Student: The target is a bacterial DNA starvation/stationary phase protection protein: MRAPTFGALLVFSLLSRIDYLKTHNFHWNVTGPQFHSLHEMFEEQYTELAQAVDTIAERIRTIGYQAPGSYSEFGELASVQETRGAPEAQEMVRLLVEGNETVVRTAREVLSAAERANDESTTDLLMKRMRTHEKTAWMLRSTVQ

The starting design is a 63-residue minibinder: MSEDDDDDEEDKEFMLKLLKSALPYLEKELKEAEATGYWNDGYIKEIKYSIKMIKEQIKELEQ

Where does it sit?

Tutor: Its two helices cover a largely nonpolar stretch of the target, including V11, L14, L15 and I18. Their connecting loop reaches target N25, F26 and the loop around P87. All structures here are modeled, so every binding effect is a prediction, not a measurement. The best design so far serves as each variant's parent.

Student: What happens with D to N at position 6 and N to L at position 40?

Tutor: Binder D6 has no stable contact, while N40 hydrogen-bonds to target L77 and Q81. Predicted binding is reduced. The leucine rests against target V80 and Q81 without those bonds, a plausible cost, and N6 stays unengaged.

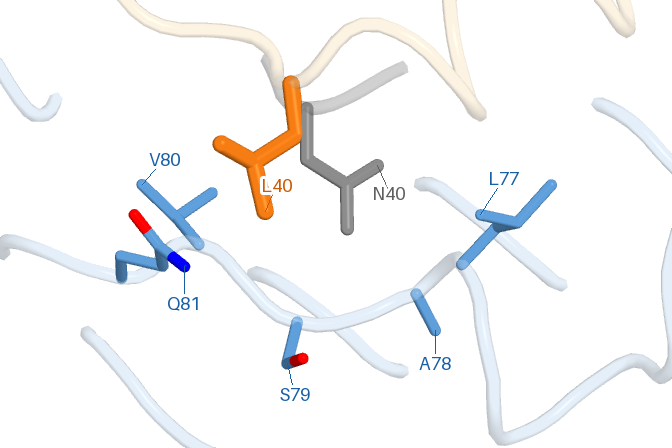
N to L at position 40 near target L77, V80 and Q81, with the old side chain gray, the new one orange and target residues blue. The close-ups each come from a single predicted structure, whose polar contacts are dashed; the text follows the consensus of the predictions, so the two can differ.

Student: And D to G at position 11, N to S at 40 and Y to N at 49?

Tutor: Binder D11 touches target P4 and pairs with R116, N40 bonds as before, and Y49 contacts target L14, P68 and G69. Predicted binding is essentially unchanged, so the parent stays. Serine hydrogen-bonds to target V80's backbone, while the other positions lose nearly all contact, suggesting those contacts are dispensable here.

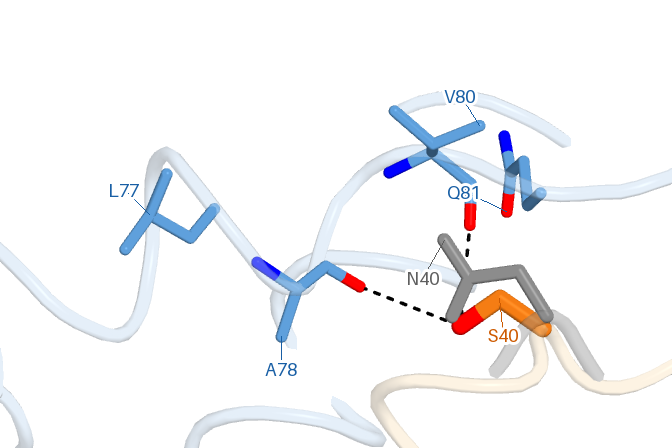
N to S at position 40, beside target V80 and Q81.

Student: What about G to Y at position 37, W to D at 39 and G to I at 42?

Tutor: The glycines make little or no contact, but W39 lies against target K22, N25 and F26. The predicted effect is negative. Although tyrosine reaches target N25 and T83 and isoleucine reaches L77, aspartate holds nothing, and binder Y38 loses its hydrogen bonds. Removing the ring at 39 may contribute.

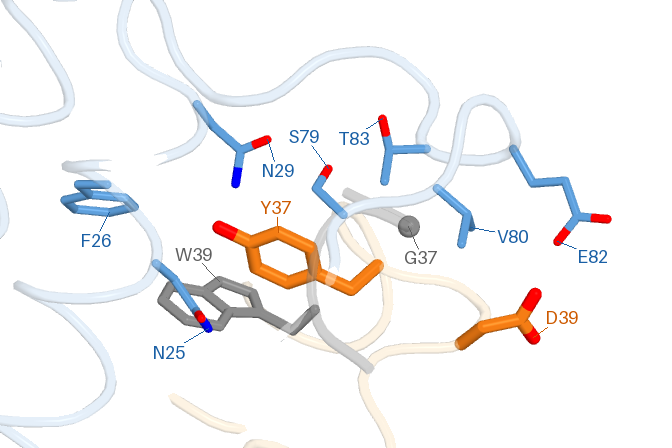
W to D at position 39 and G to Y at 37 near target N25, F26 and T83, with the old binder overlaid on the new pose.

Student: Take M to L at position 15, E to K at 32 and Y to W at 38.

Tutor: Binder M15 touches target P4 and G7, and E32 is free. Y38 hydrogen-bonds to target N25 and N29 and covers T83 and G85 through P87. This variant is computed to be favorable and becomes the parent. Leucine keeps target G7, lysine sits near the like-charged R94, and tryptophan spans F26, N29 and G85 through P87. The broader ring may help, though no replacement is isolated.

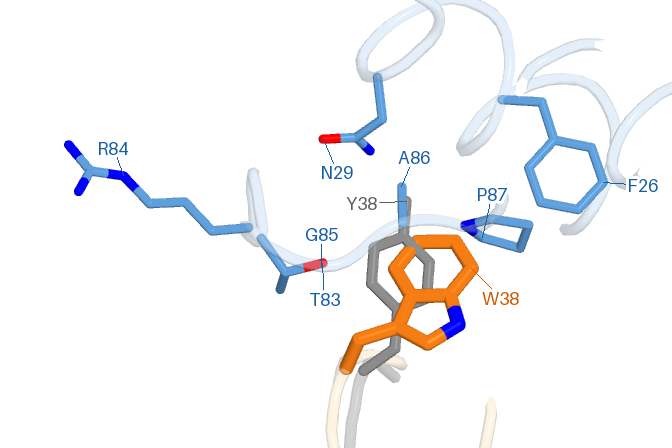
Y to W at position 38, among target F26, N29 and P87.

Student: How about Y to H at position 25 and E to A at 29?

Tutor: Binder Y25 lies on target L15 and T102 and hydrogen-bonds to K22, with which binder E29 forms a salt bridge. Predicted binding is sharply reduced. Histidine only grazes target R105, and alanine reaches nothing, so lost packing and lost links to K22 probably both matter.

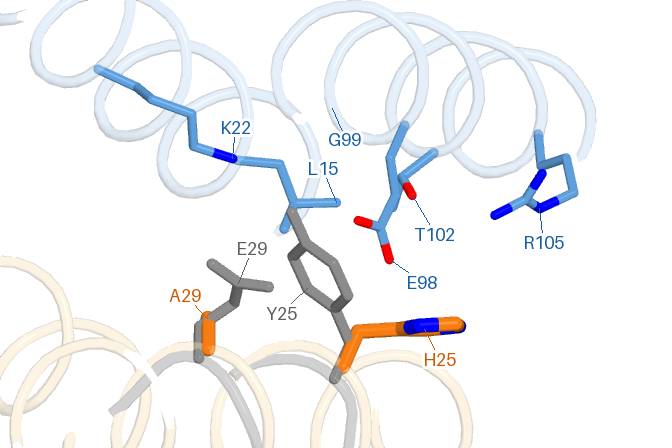
Y to H at position 25 and E to A at 29, near target L15, K22 and T102.

Student: And D to E at position 11, W to Q at 38 and N to L at 40?

Tutor: Binder D11 meets target P4 and R116, W38 spans F26 to the P87 loop, and N40 now simply touches Q81. This is expected to be a much weaker binder. Glutamate keeps only target P4, leucine meets Q81 and E82, and glutamine retains just G85 and P87. The missing ring is a likely contributor.

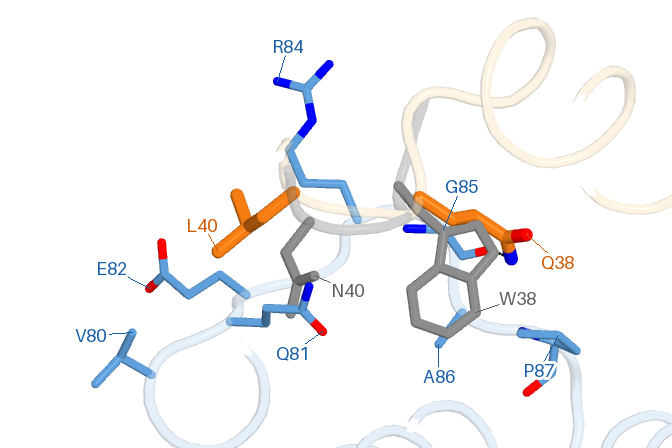
W to Q at position 38 and N to L at 40, near target Q81, G85 and P87.

Student: What of L to N at position 18, Y to I at 43 and Q to R at 57?

Tutor: On the target, these touch A8 and E109; I18, L21 and K22; and L10, respectively. The combination is computed to be strongly unfavorable. Asparagine and arginine make only glancing contacts, while isoleucine shifts to target L21 and N25. Poorer coverage of nonpolar surface may explain it.

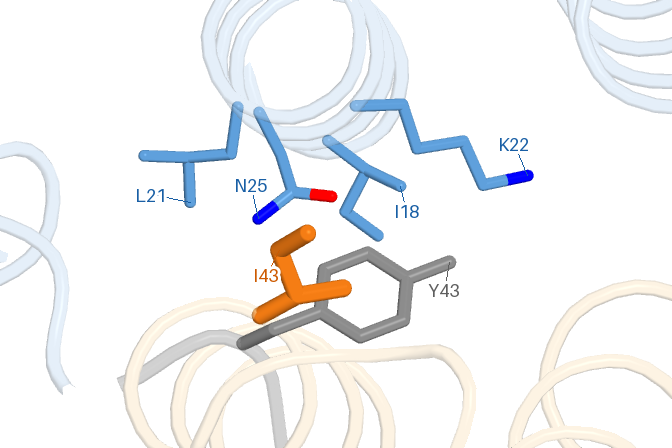
Y to I at position 43, near target I18, L21 and N25.

Student: Consider L to E at position 18, Y to I at 25 and I to K at 47.

Tutor: Binder L18 touches target A8 and E109, Y25 meets L15, T102 and K22, and I47 touches I18. The predicted effect is strongly negative. Lysine still reaches target I18, but isoleucine loses contact and glutamate approaches E109. Charge repulsion and lost packing are likely costs.

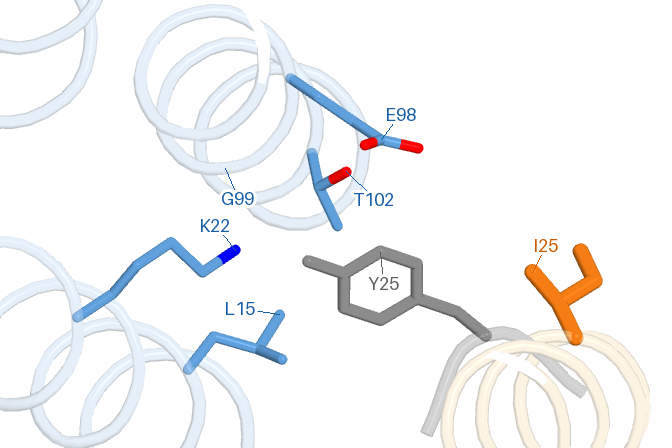
Y to I at position 25, near target L15, K22 and T102.

Student: What about N to S at position 40 and S to F at 50?

Tutor: Binder N40 touches target Q81, and S50 touches L14. Predicted binding is reduced. Serine's backbone bonds to target Q81, and phenylalanine spreads across L14, R17 and I18, but binder E46 and Y49 lose packing. Since serine appeared in a neutral variant earlier, crowding at 50 seems the likelier cause.

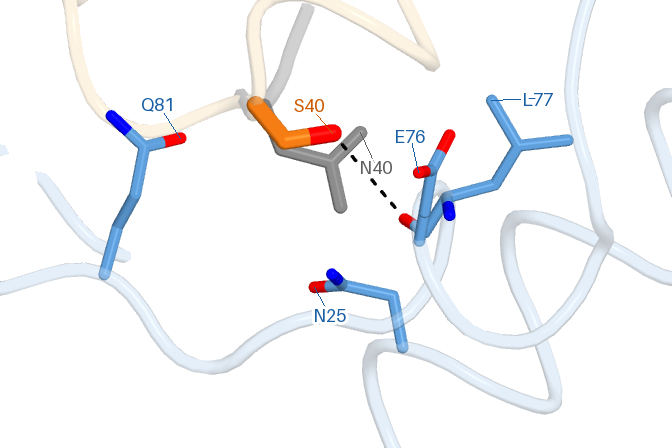
N to S at position 40, near target L77 and Q81.

Student: And F to A at position 14, W to R at 38 and E to N at 46?

Tutor: Binder F14 covers target E109 and A113, W38 spans F26 to the P87 loop, and E46 pairs with R17 while touching I18 and L21. A much weaker binder is expected. Alanine merely brushes target R116, arginine keeps only G85 through P87, and asparagine meets L21 and F74 without the salt bridge. Any of these losses could matter.

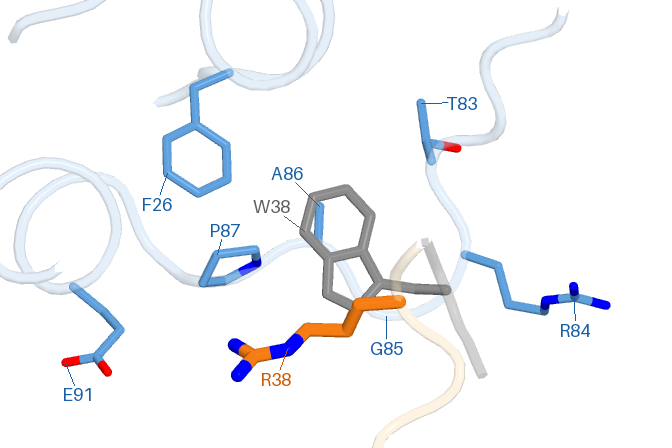
W to R at position 38, near target F26 and P87.

Student: Suppose we take D to E at position 11 and W to Y at 39.

Tutor: Binder D11 meets target P4 and R116, and W39 meets K22, N25 and F26. Predicted binding is improved, making this the parent. Glutamate keeps only target P4, while tyrosine retains all of tryptophan's partners. Binder G37 gains a backbone hydrogen bond with target R84, and W38 trades F26 for E91, so the loop may settle better.

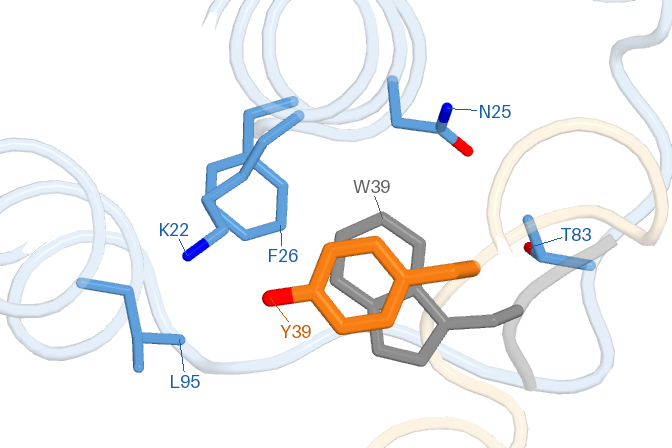
W to Y at position 39, beside target K22, N25 and F26.

Student: How about D to F at position 6, S to K at 21 and E to Q at 29?

Tutor: Binder D6 and S21 lack stable contacts, and E29 pairs with target K22 but lies near E98. The predicted effect is positive, and this becomes the parent. Phenylalanine stays unengaged, lysine forms a salt bridge with target E109, and glutamine hydrogen-bonds to K22 without repelling E98. Binder E11 also pairs with target R116. Better charge matching is a plausible reason.

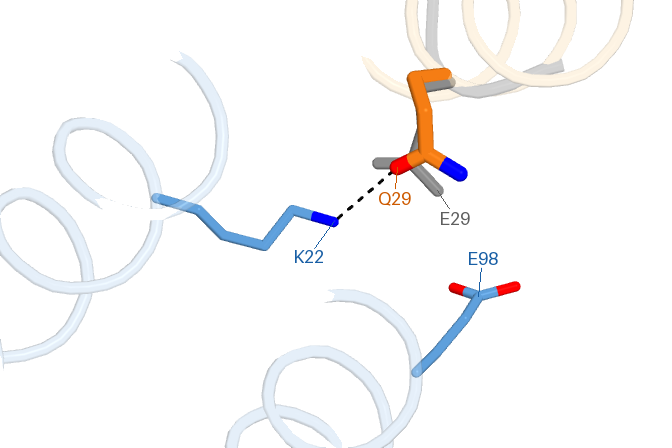
E to Q at position 29, near target K22 and E98.

Student: And N to R at position 40, Y to E at 49 and S to L at 50?

Tutor: On the target, these touch Q81; L14 and P68; and L14, respectively. The variant is computed to be strongly unfavorable. Its placement is too uncertain for contacts to explain why.

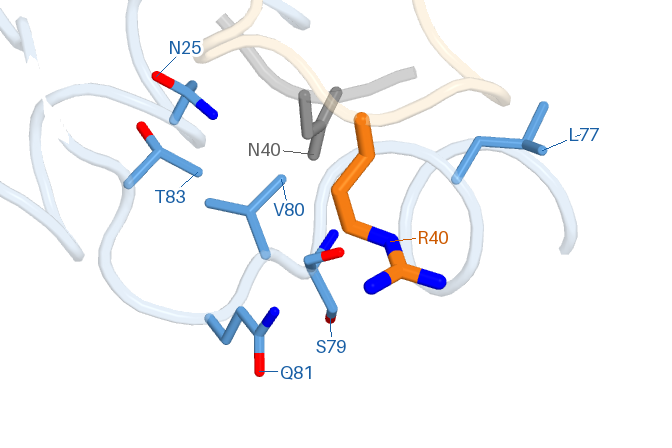
N to R at position 40, near target L77 and Q81.

Student: What about L to A at position 18 and I to P at 47?

Tutor: Binder L18 sits against target A8, V11 and E109, and I47 against I18. Predicted binding is greatly reduced, and no reliable arrangement emerges. Alanine offers less nonpolar surface and proline tends to break helices, but these explanations are conjecture.

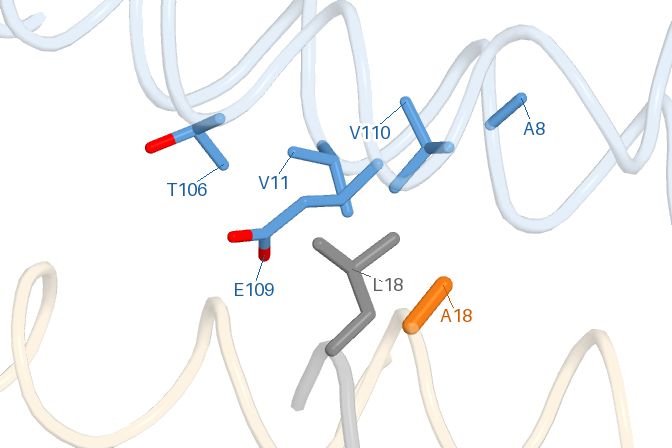
L to A at position 18, near target A8, V11 and E109.

Student: Take G to D at position 37, D to E at 41 and Y to H at 43.

Tutor: Binder G37 bonds to target R84's backbone, D41 skims Q81, and Y43 covers I18, L21 and K22. The predicted effect is strongly negative. Aspartate loses the backbone bond, glutamate is free, and histidine bonds to target L21 and touches N25 but leaves I18 and K22. Glycine's flexibility and tyrosine's reach may both be missed.

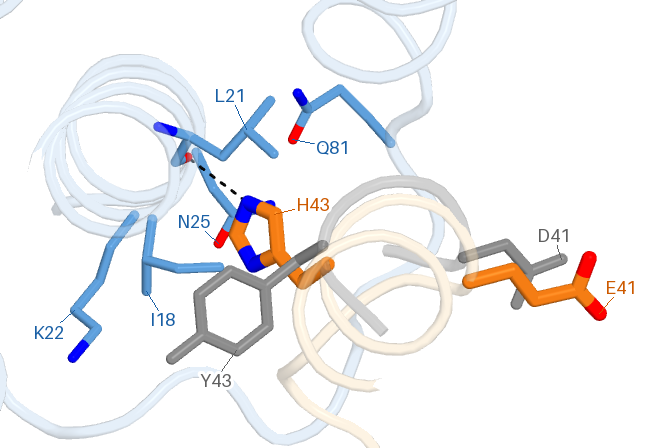
Y to H at position 43 and D to E at 41, near target I18, L21 and Q81.

Student: And W to Q at position 38, Y to F at 39 and Q to Y at 57?

Tutor: Binder W38 covers target G85 through P87, E91 and L95; Y39 meets K22, N25 and F26; and Q57 touches L10. This is expected to be a weaker binder. Glutamine bonds to target A86 but loses E91 and L95, and phenylalanine keeps only F26. Tyrosine adds target F6 and G7, apparently too little to compensate.

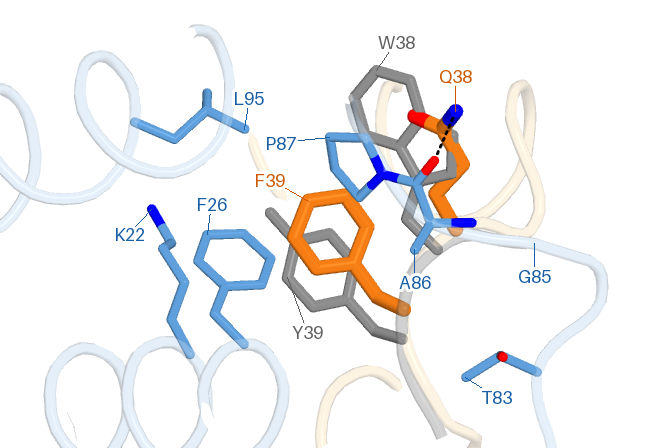
W to Q at position 38 and Y to F at 39, near target F26, P87 and L95.

Student: Which design comes out best?

Tutor: The one carrying L15, K32 and W38, then E11 and Y39, then F6, K21 and Q29. It has a confidently modeled interface and is expected to be a much stronger binder than the start: MSEDDFDDEEEKEFLLKLLKKALPYLEKQLKKAEATGWYNDGYIKEIKYSIKMIKEQIKELEQ

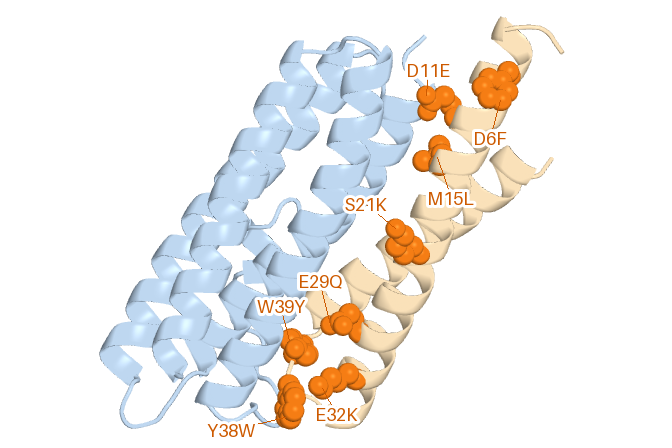
The final complex, with the target pale blue, the binder pale orange and side chains that differ from the start as orange spheres.

Student: So what does this target want?

Tutor: Replacements came in groups, so individual preferences are inferences. The predictions favor nonpolar binder residues at 14, 18 and 47, with tyrosines at 25 and 43 covering target L15 and I18. In the loop, they favor glycine at 37, tryptophan at 38 against target P87, and tyrosine at 39 against K22, N25 and F26. Around the edge, they favor lysine at 21 for target E109 and glutamine at 29 between K22 and E98. They disfavor losing those rings, bulky residues at 40 or 50, proline in the second helix, and negative charge beside target E109.